Substitutions in a minibinder against ribonuclease P protein component 4

The starting design is a helical, 94-residue minibinder, modelled with its third and fourth helices against strands and loops of the target, ribonuclease P protein component 4 from Methanomassiliicoccales. All structures and binding effects here are computed estimates that only experiment could confirm.

Target sequence: MAKRRVTKKAASRIAEERMSALAEMSKTAARNGMDERAVRYVFIARMISQKTRTPMPEGFRFCKKCNTPFIPGRNCRVRLSGGRIVTTCERCNSVKRMPYSVER

Starting binder sequence: SILKELLKIFKQNPEVKKKFLKILRRAKRKLKNGESSEEAMREVIEELQNDPELQEVLWIFAEMIPSFNNDEEGEFTFFEKFIDKLIEFIEKNQ

Modelled complex:
Amino acid sequence: MAKRRVTKKAASRIAEERMSALAEMSKTAARNGMDERAVRYVFIARMISQKTRTPMPEGFRFCKKCNTPFIPGRNCRVRLSGGRIVTTCERCNSVKRMPYSVER
Amino acid sequence: SILKELLKIFKQNPEVKKKFLKILRRAKRKLKNGESSEEAMREVIEELQNDPELQEVLWIFAEMIPSFNNDEEGEFTFFEKFIDKLIEFIEKNQ
Repeated sequence: MAKRRVTKKAASRIAEERMSALAEMSKTAARNGMDERAVRYVFIARMISQKTRTPMPEGFRFCKKCNTPFIPGRNCRVRLSGGRIVTTCERCNSVKRMPYSVER
Repeated sequence: SILKELLKIFKQNPEVKKKFLKILRRAKRKLKNGESSEEAMREVIEELQNDPELQEVLWIFAEMIPSFNNDEEGEFTFFEKFIDKLIEFIEKNQ
């Protein structure tokens, strides 16, 4: 009885805990050079996020194209160009640009 | 809060705080010596991402930059004010 009765709030909390664990595992795998495992962990976290409509962990940065968990200087490069903060995923070469100043 | 995240990192690793302060103080000196804001900021980003202990600080630093842009019209002075306020915050929360 009690094990079957999972409220929406409890299910969301379980999802958040699982996704946070996967995010940490993905970063650990990436630091150890286990890139395919790291990508798989991010993929599973994103599937949980979509299924439960729970946002990805706050502050967790990853490549939305190839699911690489970002570790700057190792599998992505962060640079400043043209008034933007530019992050390049070194696994799939996708580029994210975030402006930081008003263009003149 | 992103500032709470920064303080949590410093509590767990006081050496990270010391390293970050050194980088910020160096950037401030370069700005006073006439280096452009973009060049000084680029150098901070490079120093942060090339040190394995500072990579999480890089994300926090990068996320704070756009939020400072709302109130300032001068791009040249915005980064120096940002650096000053960040140093003050870190020193105040020892």

On binder helix 3, M41, R42 and I45 gather around target L80, while Q49 hydrogen-bonds to the backbone of target V78. On helix 4, binder W59 lies against target R61, F70, P72, C76 and V78, and binder A62, I65, P66 and N69 follow a patch formed by target I85, M98 and Y100. Binder E46, E56 and E63 form salt bridges with basic target residues. This design is the first running best.

Round 1. In comparison to the running best, the binder carrying P66→D and E72→A shows a large predicted loss of affinity. Binder P66 had rested against target M98, while binder E72 had no lasting contact. The variant cannot be placed reliably on the target, so its contacts offer no explanation, and neither substitution can be blamed individually.

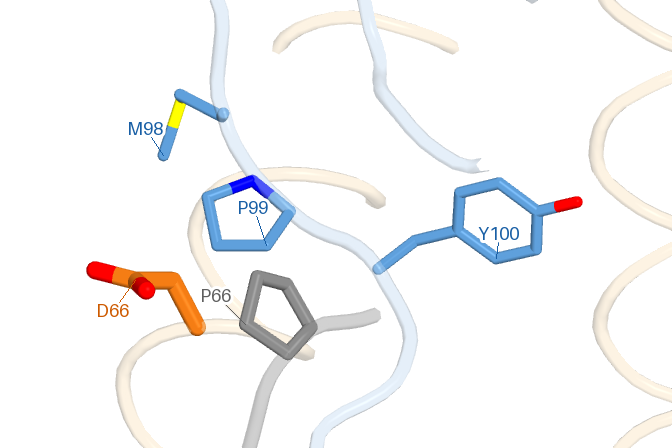
P66→D near target M98, P99 and Y100, with the old side chain gray, the new one orange and target residues blue. The close-ups each come from a single predicted structure, whose polar contacts are dashed; some don't hold up in repeat predictions, and the text doesn't count them.

Round 2. M41→E, E56→F and L58→M, applied together, yield a much looser predicted binder, with no dependable binding geometry. Glutamate brings a charge where methionine touched target L80, and phenylalanine cannot keep the salt bridges to target K27 and R31. Either could be costly, as could reshaping the leucine that met target P72 and V78.

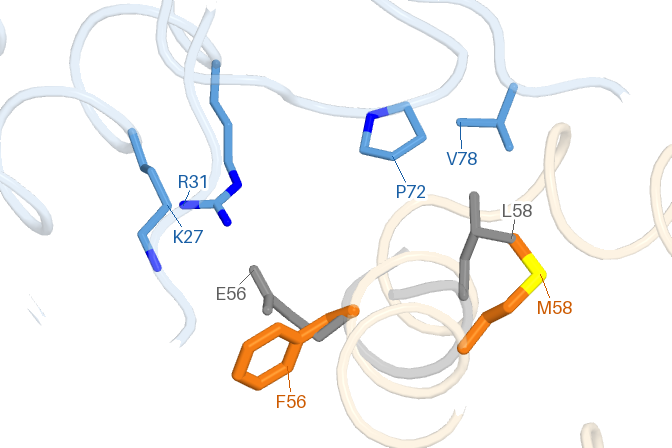
L58→M and E56→F, overlaid on the earlier pose, with target K27, R31, P72 and V78.

Round 3. Binding under E5→H and A62→I is predicted to improve. Alanine reached only target I85, whereas isoleucine also reaches target V78, plausibly filling hydrophobic space between the two strands. Binder H5 gives up the glutamate's glancing contact with target R61, and binder P66 leaves target M98. The isoleucine offers the clearer explanation, but it is not tested alone. Both substitutions enter the running best.

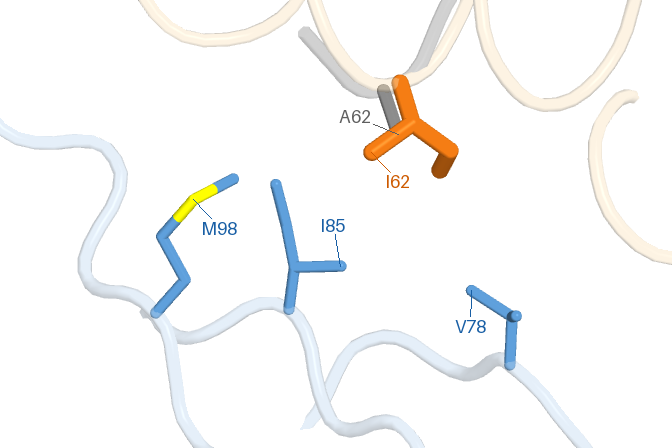
A62→I with target V78, I85 and M98.

Round 4. Checked in silico, I45→L with N50→D and E63→Q looks like a large downgrade. The binder settles differently, and its L45 keeps target L80 but loses V78. Binder D50 lacks the asparagine's hydrogen bond to target R77, and neutral Q63 only grazes target R61, formerly a salt-bridge partner. These conservative-looking changes may add up, though their shares are unknown.

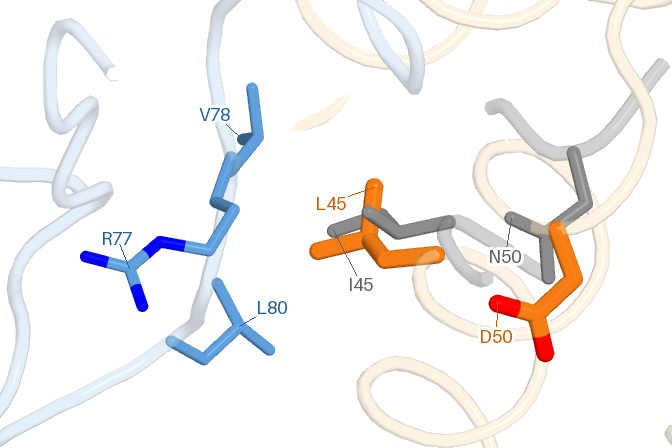
I45→L and N50→D with target R77, V78 and L80.

Round 5. As a variant of the running best, the binder with R42→D, Q49→M and P66→F is predicted to be about equally effective. Binder D42 still bonds to the backbone of target L80 and adds a salt bridge to target R79. Binder F66 spreads over target I85, M98 and Y100. Binder M49 touches more of the surface but cannot hydrogen-bond to the backbone of target V78. Gains and losses may cancel, and nothing is kept.

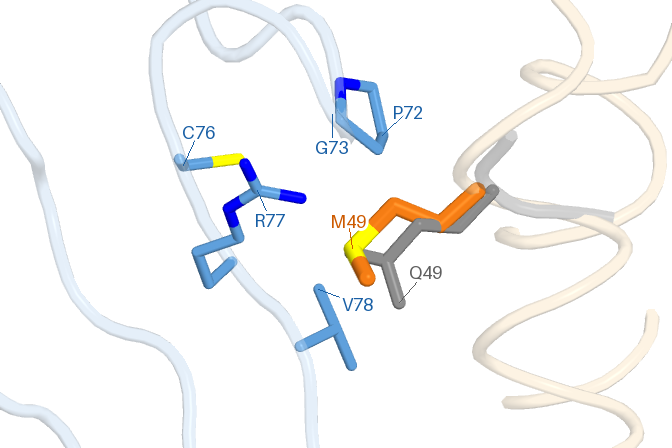
Q49→M with target P72, G73, C76, R77 and V78.

Round 6. In comparison to the running best, the binder carrying N69→M shows essentially no change in predicted affinity. Methionine trades a hydrogen bond to the backbone of target Y100 for contact along Y100 and S101, and binder R42 loses its hold on target L80. The asparagine's bond appears replaceable, but the running best stands.

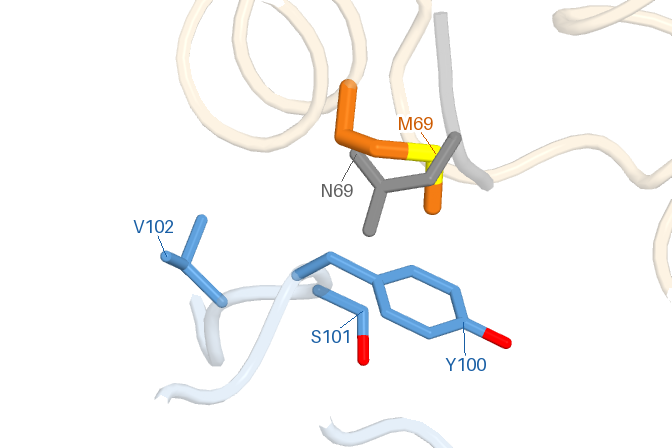
N69→M with target Y100, S101 and V102.

Round 7. M41→W, R42→F and W59→Y, applied together, yield a far looser predicted binder whose position on the target is unresolved. Two bulky rings may crowd target L80, and tyrosine may cover less of target R61, F70, P72 and V78 than tryptophan did. Without a reliable structure, both ideas remain conjecture.

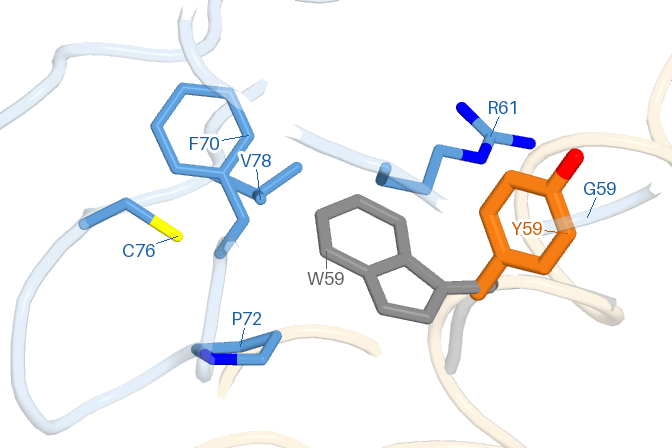
W59→Y, overlaid on the earlier pose, with target R61, F70, P72, C76 and V78.

Round 8. Binding under P66→I is predicted to be preserved. Isoleucine meets target I85 and M98 where proline met Y100, while binder R42 again disengages from target L80. Extra hydrophobic contact at binder position 66 brings no evident net benefit, and proline stays.

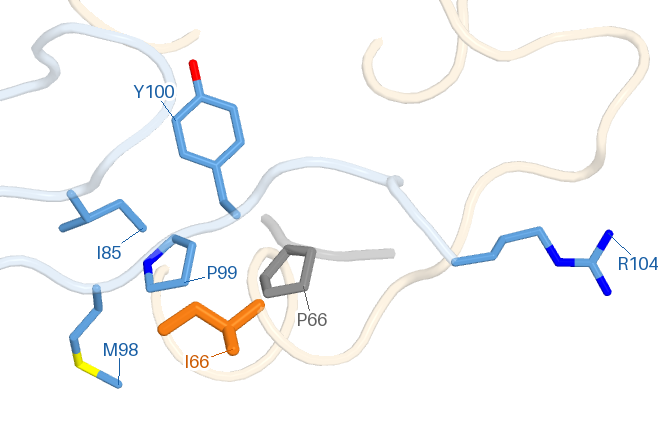
P66→I with target I85, M98, P99 and Y100.

Round 9. Checked in silico, Q49→V looks like a major downgrade. Valine still touches target V78, but it cannot bond to that backbone and no longer reaches target P72. The binder repositions, and its I45 and I62 both lose target V78. This single substitution suggests that glutamine's length and amide help hold the surrounding interface in register.

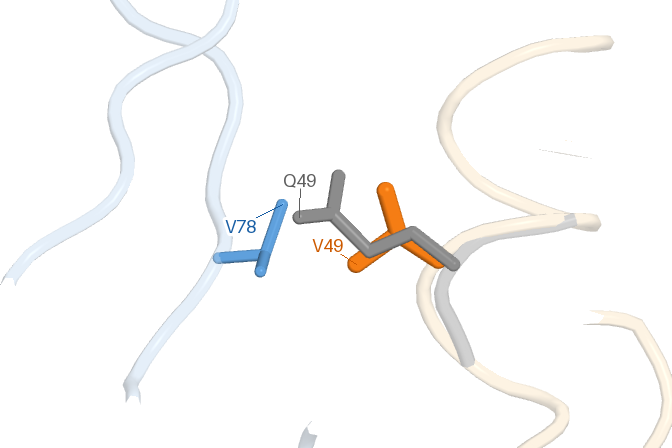
Q49→V beside target V78, with the old binder overlaid on the new pose.

Round 10. As a variant of the running best, the binder with Q49→E, W59→D and D71→L is predicted to be much weaker, and no credible complex emerges. Glutamate lacks the amide hydrogen that glutamine can donate to the backbone of target V78. Aspartate replaces tryptophan's broad ring with a small charge beside target F70 and P72. These seem likelier causes than the loss of binder D71, which only brushed target S101.

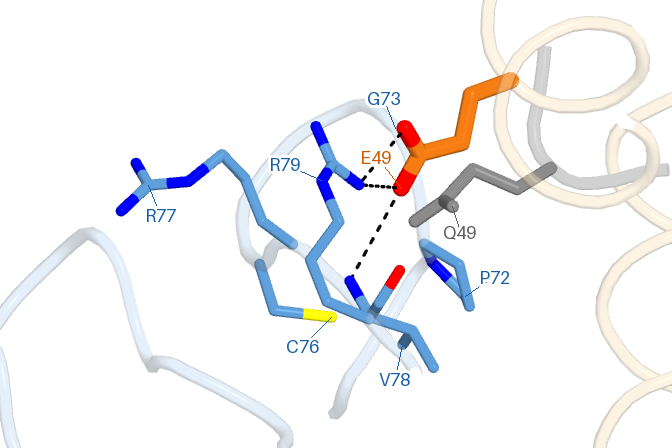
Q49→E with target P72, C76, R77, V78 and R79.

Round 11. In comparison to the running best, the binder carrying Q55→E shows about the same predicted affinity. Glutamate stays against target P72 and exchanges a hydrogen bond to its backbone for a salt bridge with target R31. The trade appears even, and it is not adopted.

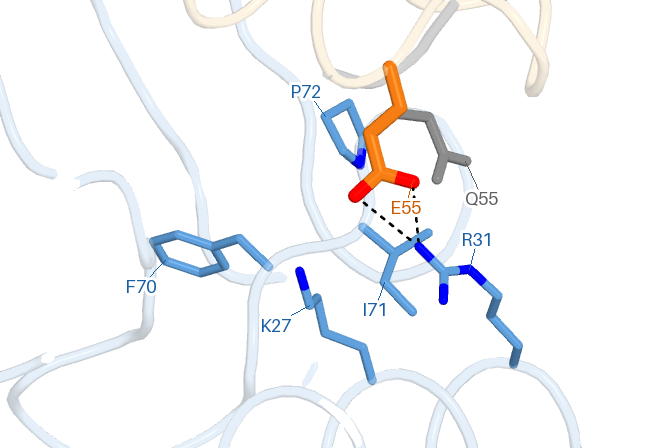
Q55→E with target K27, R31 and P72.

Round 12. Q49→M, applied alone, yields a looser predicted binder. Methionine retains target P72 and V78 and adds R77, but the bond to the V78 backbone is gone, as is binder R42's bond to target L80. Length seems to recover only part of what glutamine supplies. The accompanying substitutions in round 5 may have masked this cost.

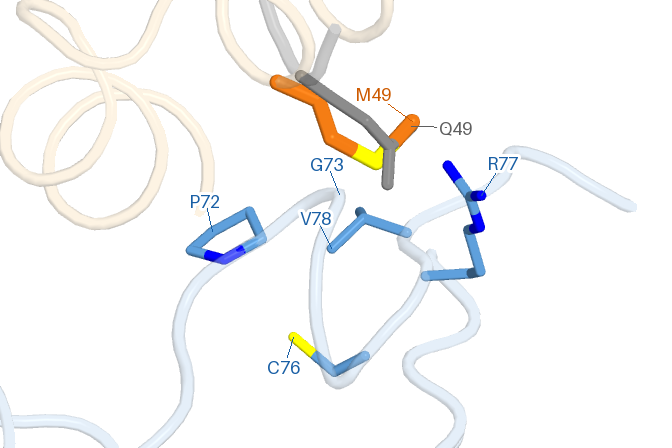
Q49→M with target P72, G73, C76, R77 and V78.

Round 13. Binding under R42→M, I45→F and N69→Y is predicted to be impaired. Binder M42 and Y69 stay against target L80 and Y100, respectively, without the former backbone hydrogen bonds. Binder F45 extends to target R79, while binder I62 loses target V78 and binder Q55 loses target P72. Since both bonds vanished harmlessly in round 6, the phenylalanine's bulk is a plausible but unproven cause.

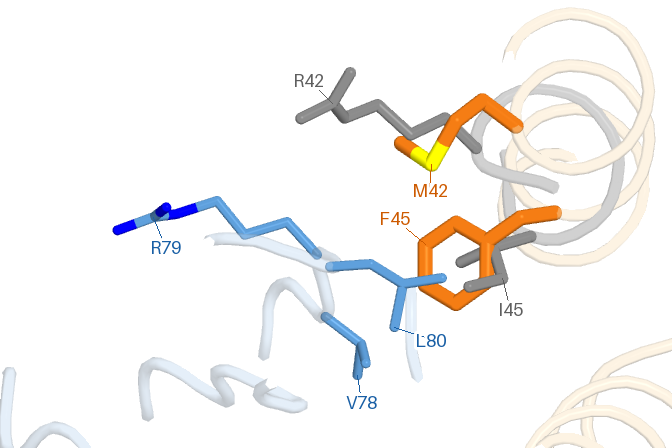
I45→F and R42→M with target V78, R79 and L80.

Round 14. Checked in silico, Q55→H looks like an upgrade. Histidine keeps the contact with target P72 without bonding to its backbone, and its flat ring may suit the proline ring. Elsewhere, binder H5 meets target E58 and binder P66 regains target M98, while binder R42 and I62 lose target L80 and V78, respectively. The substitution earns the credit, although these mixed changes leave the mechanism uncertain. H55 joins the running best.

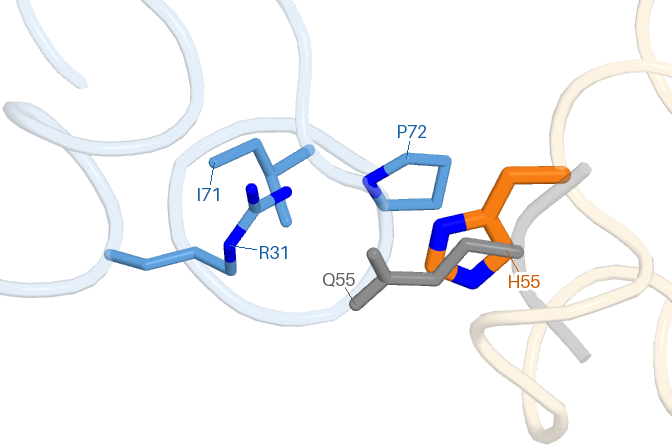
Q55→H with target R31, I71 and P72.

Round 15. As a variant of the running best, the binder with M41→L, P66→D and N69→R is predicted to be stronger. Binder L41 keeps target L80 and Y100, and binder D66 keeps target M98. Binder R69 lies along target P99 and Y100 and bonds to the P99 backbone, where asparagine had only touched target V102. That anchor may explain the gain, which comes despite binder E63 losing its salt bridge to target R61. No substitution is isolated, and all three are carried forward. P66→D, part of the loss in round 1, is evidently acceptable in this setting.

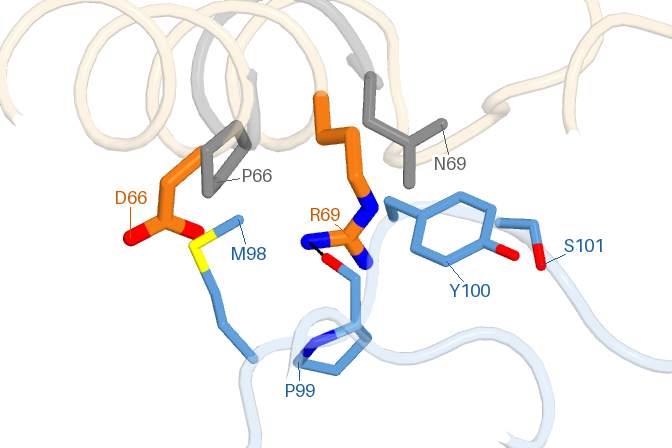
N69→R and P66→D near target M98, P99 and Y100, with the old binder overlaid on the new pose.

Round 16. In comparison to the running best, the binder carrying I65→V, E72→A and K92→E shows no clear change in predicted affinity. The shorter valine only skims target I85, M98 and Y100, where isoleucine rested on M98. Binder positions 72 and 92 stay clear of the target. None is kept, but E72→A also proves tolerable here, leaving round 1 unexplained.

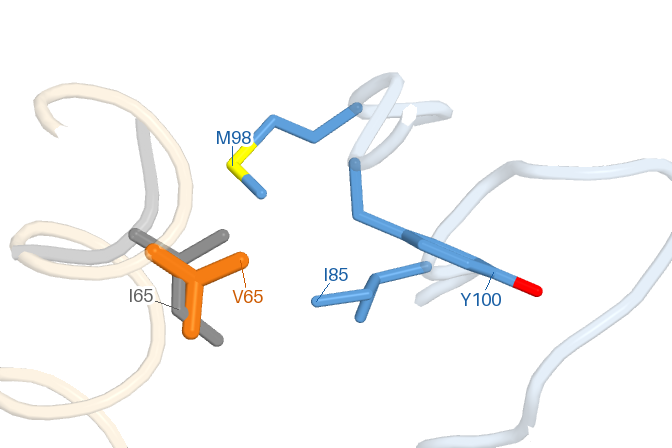
I65→V with target I85, M98 and Y100.

Round 17. G74→S, applied to this binder, yields a design predicted to be equivalent to the running best. Neither glycine nor serine engages the target from this binder loop, which probably explains the indifference. Glycine remains.

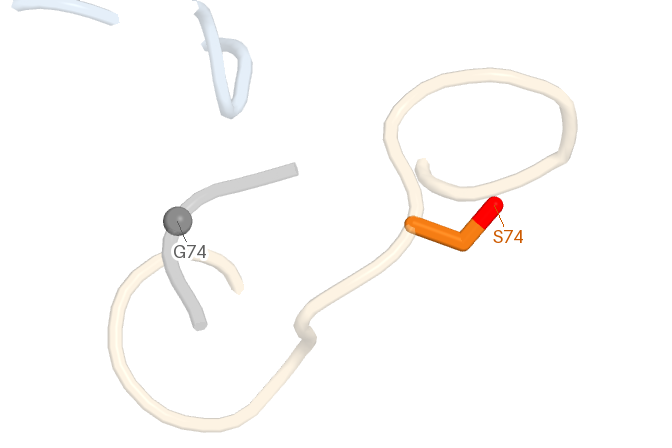
G74→S, with the old binder overlaid on the new pose and no target residue close enough to draw.

Round 18. Binding under L41→W, W59→Q and F76→V is predicted to be severely impaired. Binder Q59 hydrogen-bonds to target R31 and retains P72, but abandons target G59, R61, F70, C76 and V78. Binder W41 scarcely reaches target L80, and binder V76 loses a faint contact with target S101 and V102. The binder moves, detaching its first helix from target E58. Loss of the broad tryptophan contact is the leading suspect, though it is not isolated.

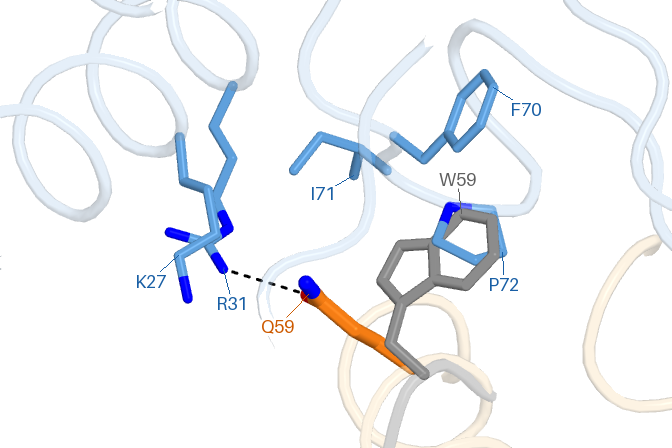
W59→Q near target R31, F70 and P72, with the old binder overlaid on the new pose.

Round 19. Checked in silico, I62→D looks like a steep downgrade, leaving no trustworthy bound arrangement. Isoleucine had nestled against target I85 and M98. A carboxylate there would probably shed water without finding a charged partner, consistent with a site that accepts alanine and isoleucine.

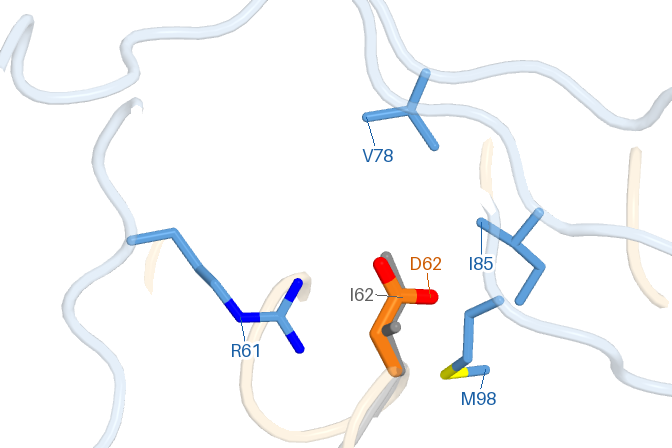
I62→D, overlaid on the earlier pose, with target R61, V78, I85 and M98.

The overall best is the design from round 15, carrying E5→H, M41→L, Q55→H, A62→I, P66→D and N69→R. Its interface is confidently modelled, and it is predicted to bind far better than the starting design.

Final binder sequence: SILKHLLKIFKQNPEVKKKFLKILRRAKRKLKNGESSEEALREVIEELQNDPELHEVLWIFIEMIDSFRNDEEGEFTFFEKFIDKLIEFIEKNQ

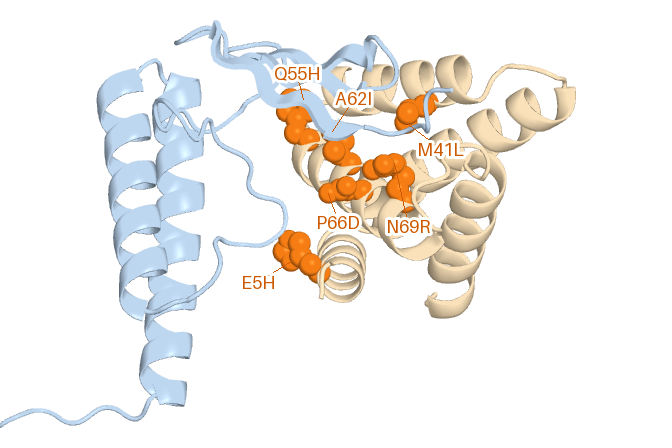
The final complex, with the target pale blue, the binder pale orange and side chains that differ from the start as orange spheres.

The predictions favor a binder that covers the target's hydrophobic strand surface and reaches its exposed backbone. The clearest preferences are glutamine at binder position 49, bonding to target V78, a nonpolar side chain such as isoleucine at 62, against target I85 and M98, and histidine at 55, against target P72. Tryptophan at 59 spans the patch around target F70 and P72, and every variant replacing it fares far worse, though always alongside other changes. Combined substitutions also support leucine or methionine at 41 and isoleucine at 45, near target V78 and L80, and arginine at 69, reaching the backbone of target P99.

Binder positions 65, 66, 69 and 74 allow some variety. The predictions disfavor a negative charge at 62, valine or methionine at 49 and, less certainly, large aromatic rings at 41 and 45. Extra contacts or a new peripheral salt bridge do not by themselves make a better predicted binder.